The target is an ApeI dehydratase-like domain-containing protein from Gammaproteobacteria, and the sequence used may be a single domain of it. Its site is a largely hydrophobic surface between a helix bearing acidic side chains and an extended loop with exposed backbone, with nearby strands contributing aromatic rings. The binder is a nanobody of 113 residues.

Target sequence: MNPAAHATVLRIAANHPSLPGHFPGQPIVPGVVLIDCVLQEAERWLQRPVHVLALPNAKFTAPLLPDQAAELQLKLDADELRFTLSRDGAALAQGLFRIAPMGNAAA

Starting nanobody: QVQLVESGGGLVQPGRSLRLSCAASGYTYDILFMAWYRQAPGKQRELVASIIGGRPAYYADSVKGRFTISRDNGKNTVYLQMNSLKPEDTAVYYCNVESENYWGQGTQVTVSS

A model of the two together, with the target as the first chain:
């Protein structure tokens, strides 16, 4: 299977329901919210559920603030889904998911 | 410095329940991925259930509807509630967090009629 790639813009609104519940007076988007958004975009791109079997690495190098736009790049090679998140050429986060094959989706 | 400690295994009859716990320590950041794996003698280690971020939990087909993975909010502890246990569930159960390199010692589950 040849590698596939997808690029899009990710923005988490300041009034996002998850933000008030993570940190009082939240100055940054939490990593769990970023991961949820990344996987949601992956499901939208691949037009199927994405089930994560492992997270061998994830690295958060700079914060993303609410309402800031970030460039999300996704790359799928076999069962490895890679992401990079950047803003103005600077890296914010990157990581690798191992995901279930298409026939293994949970109902 | 990362340390994973599994507990709650044991010997039970078919149809009974067990609850496994895994405490993760030595982390300096929020843990995003937590999972239970199992390995029966002579078989490869297999994923049983996992949690990533705030998404719904994933379950292997062989345990779906019988096992429930959960996480304690604000703690790096993951649980596996195992109901309606079968002899096929006999294995050493391991927890894993965020890296294929961090494994606990495991806890033995034996389901015997």
């Amino acid at each position: 299977m040849n590698p596939a790639a997808h690029a899009t813009v990710l923005r988490i609104a300041a009034n996002h329901p998850s933000l008030p519940g993570h940190f009082p007076g939240q100055p940054i988007v939490p990593g769990v919210v970023l991961i949820d958004c990344v996987l949601q975009e992956a499901e939208r791109w691949l037009q199927r559920p994405v089930h994560v079997l492992a997270l061998p690495n994830a690295k958060f190098t700079a914060p993303l603030l609410p309402d800031q736009a970030a460039e999300l790049q996704l790359k799928l090679d076999a069962d490895e889904l890679r992401f990079t998140l950047s803003r103005d050429g600077a890296a914010l986060a990157q990581g690798l998911f191992r995901i279930a094959p298409m026939g293994n989706a949970a109902a | 410095q990362v340390q994973l400690v599994e507990s709650g295994g044991g010997l039970v009859q078919p149809g009974r329940s067990l609850r496994l716990s895994c405490a993760a320590s030595g982390y300096t950041y929020d843990i995003l991925f937590m999972a239970w794996y199992r390995q029966a003698p002579g078989k490869q280690r297999e994923l049983v259930a996992s949690i990533i971020g705030g998404r719904p939990a994933y379950y292997a087909d062989s345990v779906k509807g019988r096992f429930t993975i959960s996480r304690d909010n604000g703690k790096n502890t993951v649980y596996l509630q195992m109901n309606s246990l079968k002899p096929e569930d006999t294995a050493v159960y391991y927890c894993n967090v965020e890296s294929e390199n961090y494994w606990g010692q495991g806890t033995q589950v034996t389901v015997s009629s």

All structures and effects on binding described here are computed, not measured. Numbering is sequential along each chain and follows no antibody scheme. Changes are always in the binder.

In the starting model, the binder's L32 and F33 in CDR1 and I52 in CDR2 cover the hydrophobic surface. Its Y37, S50 and R55 hydrogen-bond to the backbone of the target loop, while framework residue L47 rests on target L53. This sequence is the first working design.

The first variant is L32K/F33W. L32 lies against target V32, I35, L55 and F60, and F33 covers target V52 through L55. Introducing the pair is predicted to lower binding. Tryptophan keeps the phenylalanine's partners, but lysine trades target L55 for G31, and the binder's S50 loses its hydrogen bond. A charge among hydrophobic groups is a plausible cost, though the larger ring may contribute.

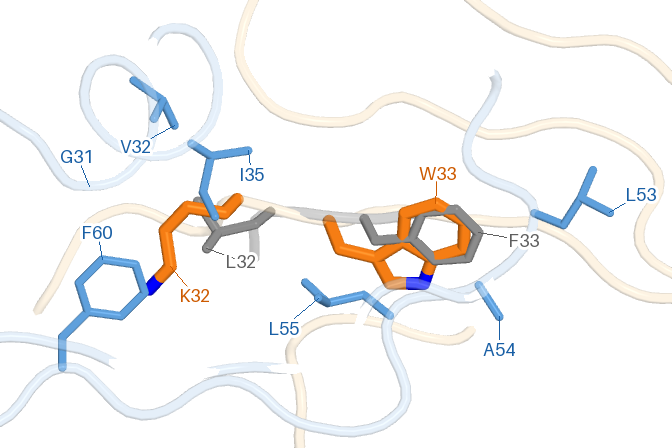
L32K/F33W beside target V32, I35, L55 and F60, with old side chains gray, new ones orange and target residues blue. Each close-up shows one of several predicted models, with close polar atoms joined by dashes; the text counts only contacts that most of the models share.

R55Y/Y58F alters CDR2, where R55 leans on target L39, forms a salt bridge with E43 and bonds to the V50 backbone, and Y58 rests on target H51. Relative to the working design, this is a far poorer binder in the model, with no reliable placement. Tyrosine cannot replace a salt bridge, which may matter more than the hydroxyl removed at 58.

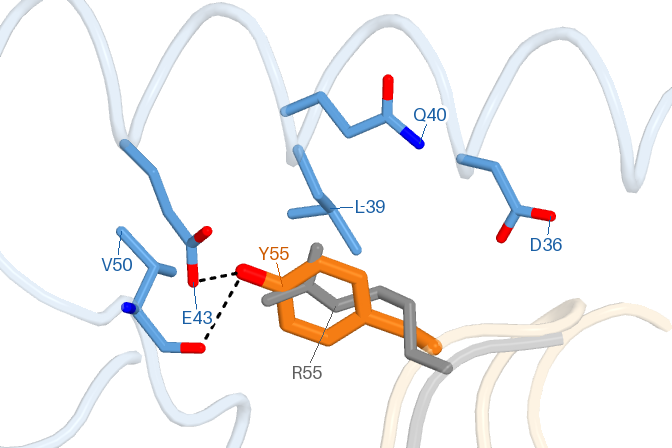
R55Y near target L39, E43 and V50.

L32Y/E98R/S99F replaces the leucine in the hydrophobic patch and two CDR3 residues that only graze target L55 and P56. After these changes, the binder shows a predicted loss in affinity. Its position on the target becomes uncertain, so crowding by the larger side chains is only a guess.

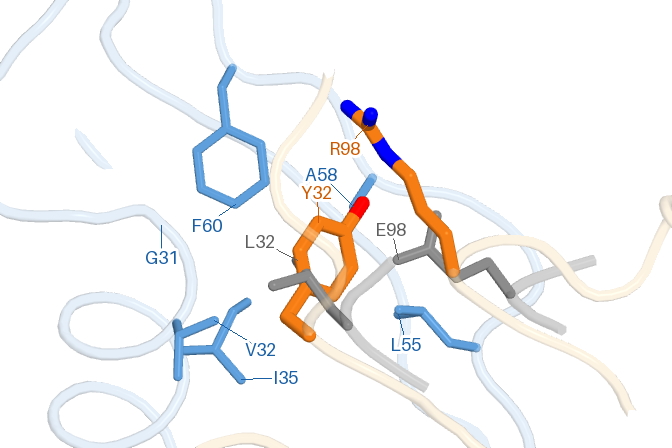
L32Y and E98R with target V32, I35, L55 and F60.

L32V/I52L/E98L again changes L32 and the peripheral E98, along with I52, which nestles among target I35, L39, V52 and F97. The combination seems to hurt modelled binding badly, and no dependable complex emerges. Both central positions stay aliphatic, which hints that reach and shape count as well as hydrophobicity.

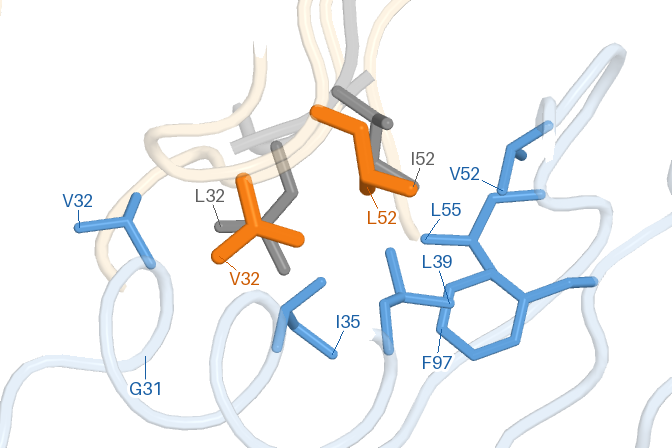
I52L and L32V among target V32, I35, L39, V52 and F97.

In S50L/E100Y, the outgoing serine bonds to the backbone of target V52, and the glutamate, in CDR3, pairs with target R98. Introducing these changes is expected to lower binding sharply. The model cannot settle on an arrangement. Leucine has no hydroxyl and tyrosine no charge, so both interactions are probably forfeited.

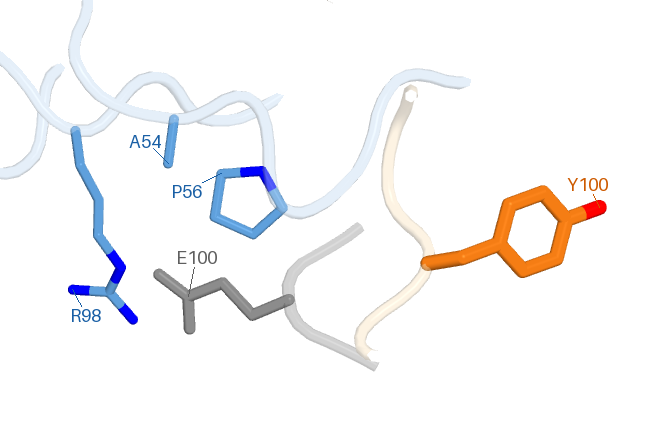
E100Y, laid onto the earlier design's pose, near target A54, P56 and R98.

L32Q/F33M exchanges the CDR1 pair that spans target V32, I35, F60 and the V52 to L55 stretch. Compared with the working design, the variant is predicted to be a much poorer binder, and its docking is unresolved. A polar amide and a flexible thioether may cover this surface less well than leucine and a flat ring.

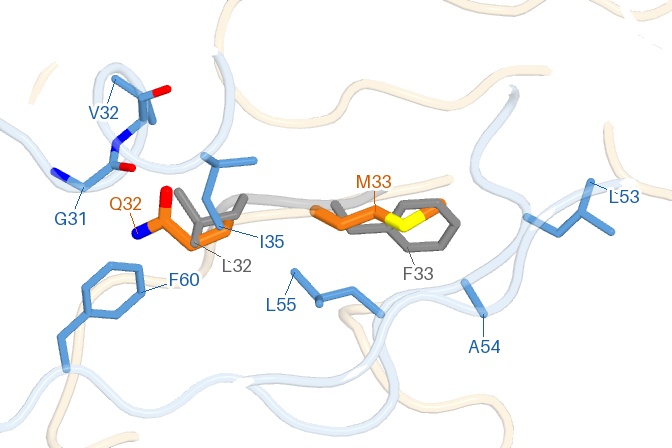
L32Q/F33M facing target V32, I35, A54, L55 and F60.

Y58W/E100F replaces the tyrosine on target H51 and the glutamate paired with target R98. The computed result is a loss in affinity. Tryptophan still lies on H51, whereas phenylalanine finds no lasting partner. The missing salt bridge is the visible difference, although the larger ring at 58 is not tested separately.

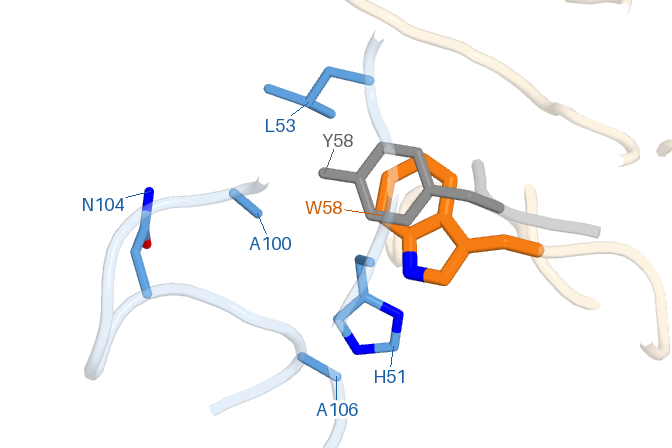
Y58W beside target H51 and L53.

F33S/I52A/S99D changes the ring on the target loop, the isoleucine between that loop and the helix, and a serine at the fringe near target P56. In the model this seems to hurt binding severely, leaving no trustworthy pose. Serine and alanine remove much of the central hydrophobic bulk, the likeliest explanation.

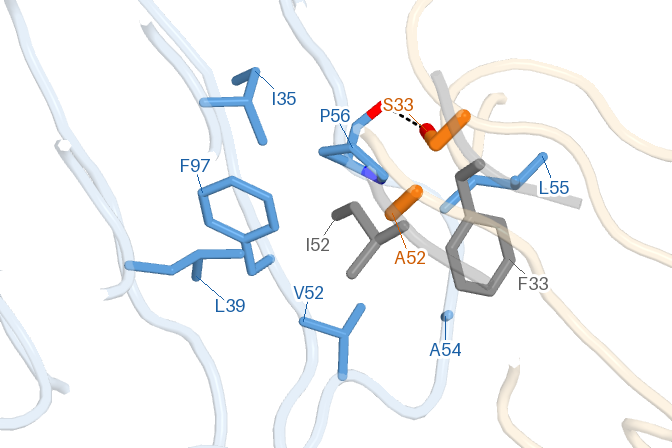
F33S and I52A with target I35, L39, V52, L55 and F97.

G54S/E98N/N101D involves a CDR2 glycine whose backbone bonds to target D36, the loosely touching E98, and N101, which has no regular partner. Introducing the three is predicted to raise binding. Serine keeps the backbone bond and adds a side-chain bond to D36, while N98 and D101 contribute little directly. The binder's S99 now packs on target L55 and bonds to its backbone, and L32 reaches target G31, but the Y37 bond and the E100 salt bridge disappear. A hydroxyl donor suits a carboxylate and may explain part of the gain. This variant becomes the working design.

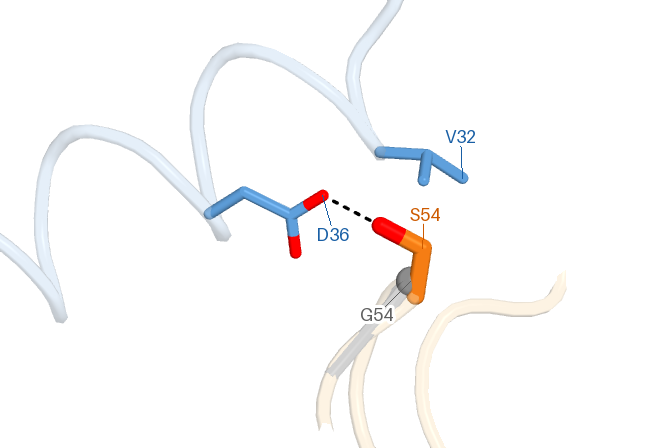
G54S beside target V32 and D36.

F33L/I52L/N98D revisits the ring over target V52 to L55, the isoleucine among target I35, L39, V52 and F97, and the asparagine skimming target L55. Relative to the working design, it is predicted to be an equivalent binder. L33 reaches only target A54 and L55, L52 only I35 and V52, and S54 loses its bonds to target D36. New contacts from R55 to target D36 and from S99 to target A54 may compensate. Leucine is thus tolerated at 52 here, so it need not have caused the earlier loss with L32V/I52L/E98L. The working design is unchanged.

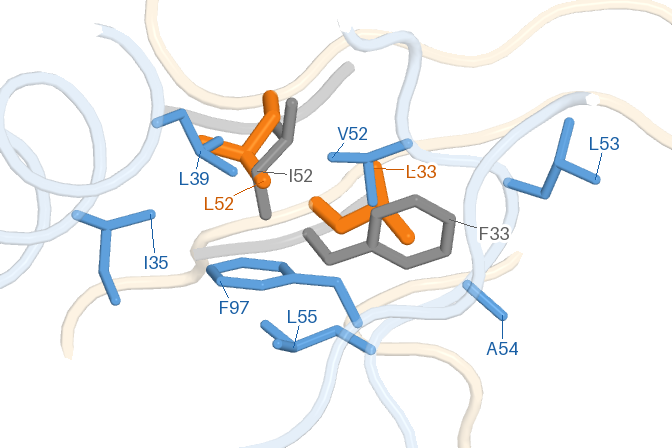
I52L and F33L against target I35, V52, A54 and L55.

D30E/S54H changes a CDR1 aspartate with no persistent contact and the serine bonded to target D36. Afterwards the binder shows a computed gain in affinity. Glutamate, longer by one methylene, packs on target G31 and V32 and bonds to their backbone, probably accepting from amide groups exposed at the start of the helix. Histidine preserves both bonds to D36 and adds packing on V32 and D36. Either change could account for the gain, and both are carried forward.

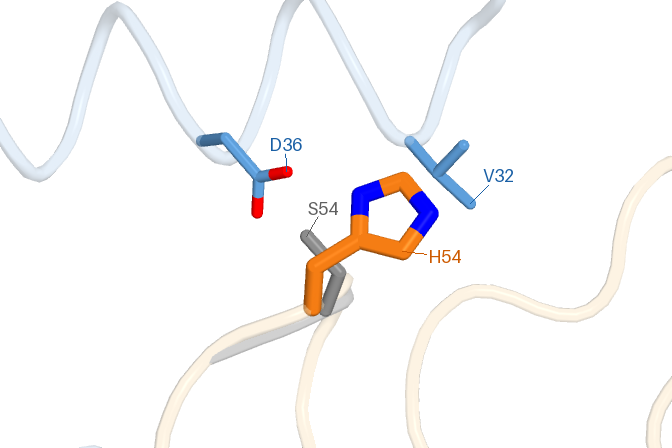
S54H next to target V32 and D36.

T28I/S99G replaces a CDR1 threonine that makes no steady contact and the serine that packs on and bonds to target L55. The pair seems to help predicted binding. I28 stays off the target, and G99 only brushes target L55 and P56. The binder's Y37 regains its bond to the L53 backbone, while L32 slips away from target I35. The contacts do not clearly explain the gain, though glycine may let CDR3 settle more easily. Both changes join the working design.

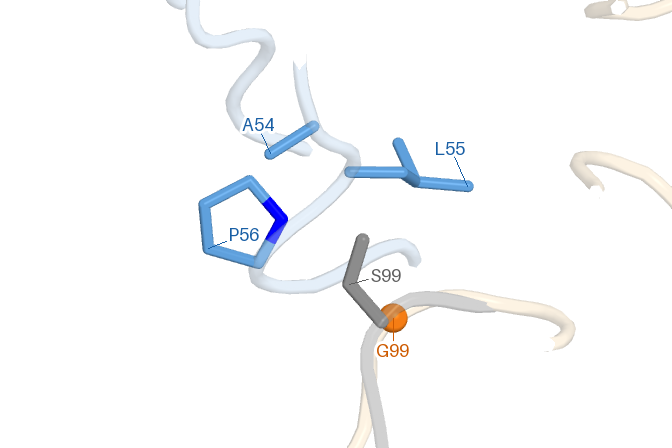
S99G alongside target A54, L55 and P56.

R55N/G99R changes the arginine engaged with target L39, E43 and V50, together with that lightly touching glycine. Introducing them is expected to lower binding. Asparagine bonds to target D36 in place of all three partners, and R99 scarcely meets the target. As with tyrosine at 55, losing arginine's combination of length and charge is a likely cause.

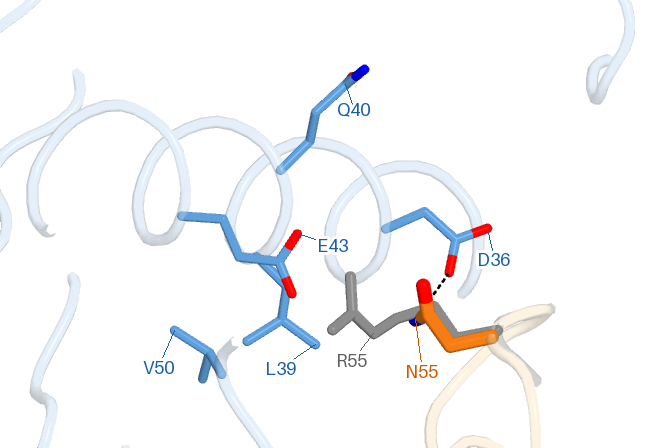
R55N near target D36, L39, E43 and V50.

E30S/Y58R replaces the glutamate at target G31 and V32 and the tyrosine, which now lies across target H51 and L53. Against the working design, the model rates this a far poorer binder. Serine makes no stable contact. Arginine packs on and bonds to H51 but leaves L53, and the binder's S50 loses its bond to target V52. Weakening both ends of the interface probably outweighs the new bond.

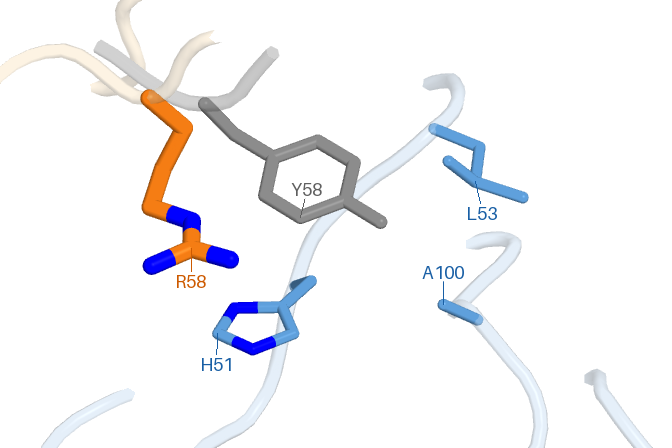
Y58R with target H51 and L53.

E30D/H54R changes the same glutamate and the histidine that packs on target V32 and bonds to D36. The binder then shows a predicted loss in affinity. Aspartate has no steady contact, as in the starting design, and seems too short. Arginine retains the V32 packing and the backbone bond to D36, but its side chain makes no bond to the carboxylate despite the complementary charge. Geometry appears to matter at both positions.

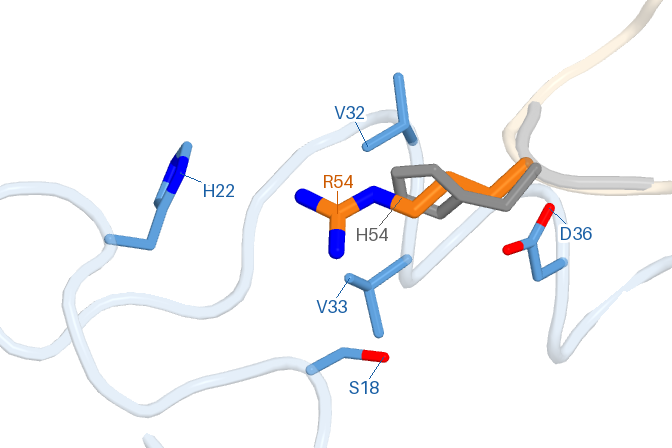
H54R beside target V32, V33 and D36.

E30D/L32N/Y58N alters the glutamate at the start of the target helix, the leucine on target G31, V32, L55 and F60, and the tyrosine on target H51 and L53. This seems to hurt computed binding greatly, and no convincing complex forms. Shorter polar side chains probably give up the helix bonds and hydrophobic cover together.

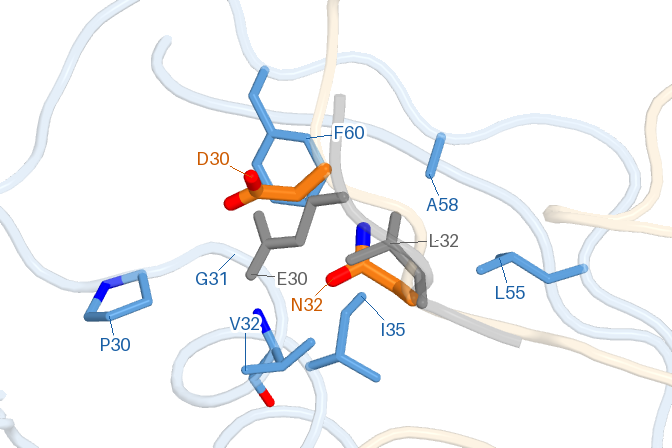
L32N and E30D near target G31, V32, L55 and F60.

L32G/G53Y/Y58W changes that leucine and tyrosine again, plus a CDR2 glycine just within reach of target V32 and D36. Introducing the set is predicted to lower binding steeply, with no well-defined pose. Glycine at 32 presumably leaves a cavity, and a ring at 53 may crowd the helix, but their effects cannot be separated from that of the tryptophan.

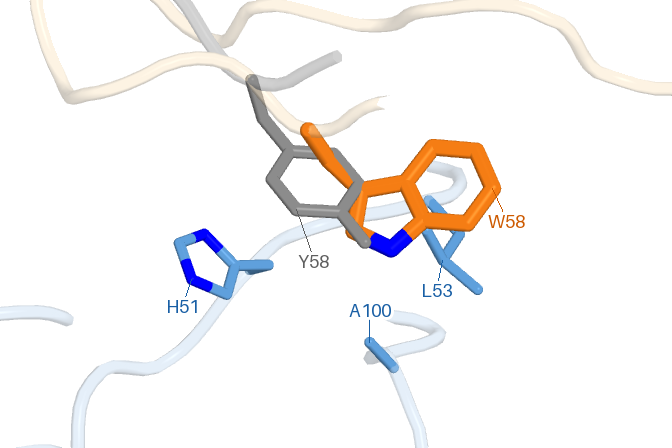
Y58W by target H51, L53 and A100.

The best design overall is the one reached with T28I/S99G. It carries T28I/D30E/G54H/E98N/S99G/N101D relative to the start, is predicted to bind far better, and has a confidently modelled interface.

Final nanobody: QVQLVESGGGLVQPGRSLRLSCAASGYIYEILFMAWYRQAPGKQRELVASIIGHRPAYYADSVKGRFTISRDNGKNTVYLQMNSLKPEDTAVYYCNVNGEDYWGQGTQVTVSS

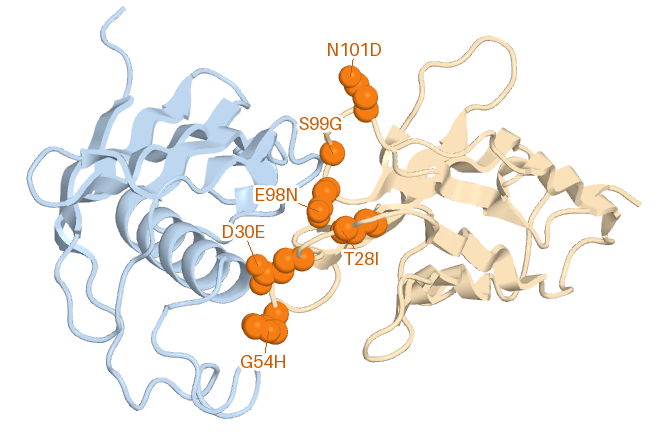
The final complex, with the target pale blue, the binder pale orange and side chains that differ from the start as orange spheres.

For this target, the predictions favor a hydrophobic center made of the binder's L32, F33 and I52. Every variant replacing L32 fares worse, though always alongside other changes, while leucines at 33 and 52 are tolerated in one combination. Around that center, they favor a glutamate at 30 long enough to reach the backbone of target G31 and V32, a histidine at 54 that both packs and bonds to target D36, and an arginine at 55 for target E43 and V50. Along the target loop, the preferred design keeps Y37 and S50 as backbone hydrogen-bond partners and L47 and Y58 as packing groups. CDR3 needs little direct contact, and glycine serves at 99.

The predictions argue against polar, charged or very small side chains in the center, against shortening residue 30 or replacing R55, and against bulky residues at 50 and 53. Because changes were made in groups, these preferences are firmer for the combinations than for any single position.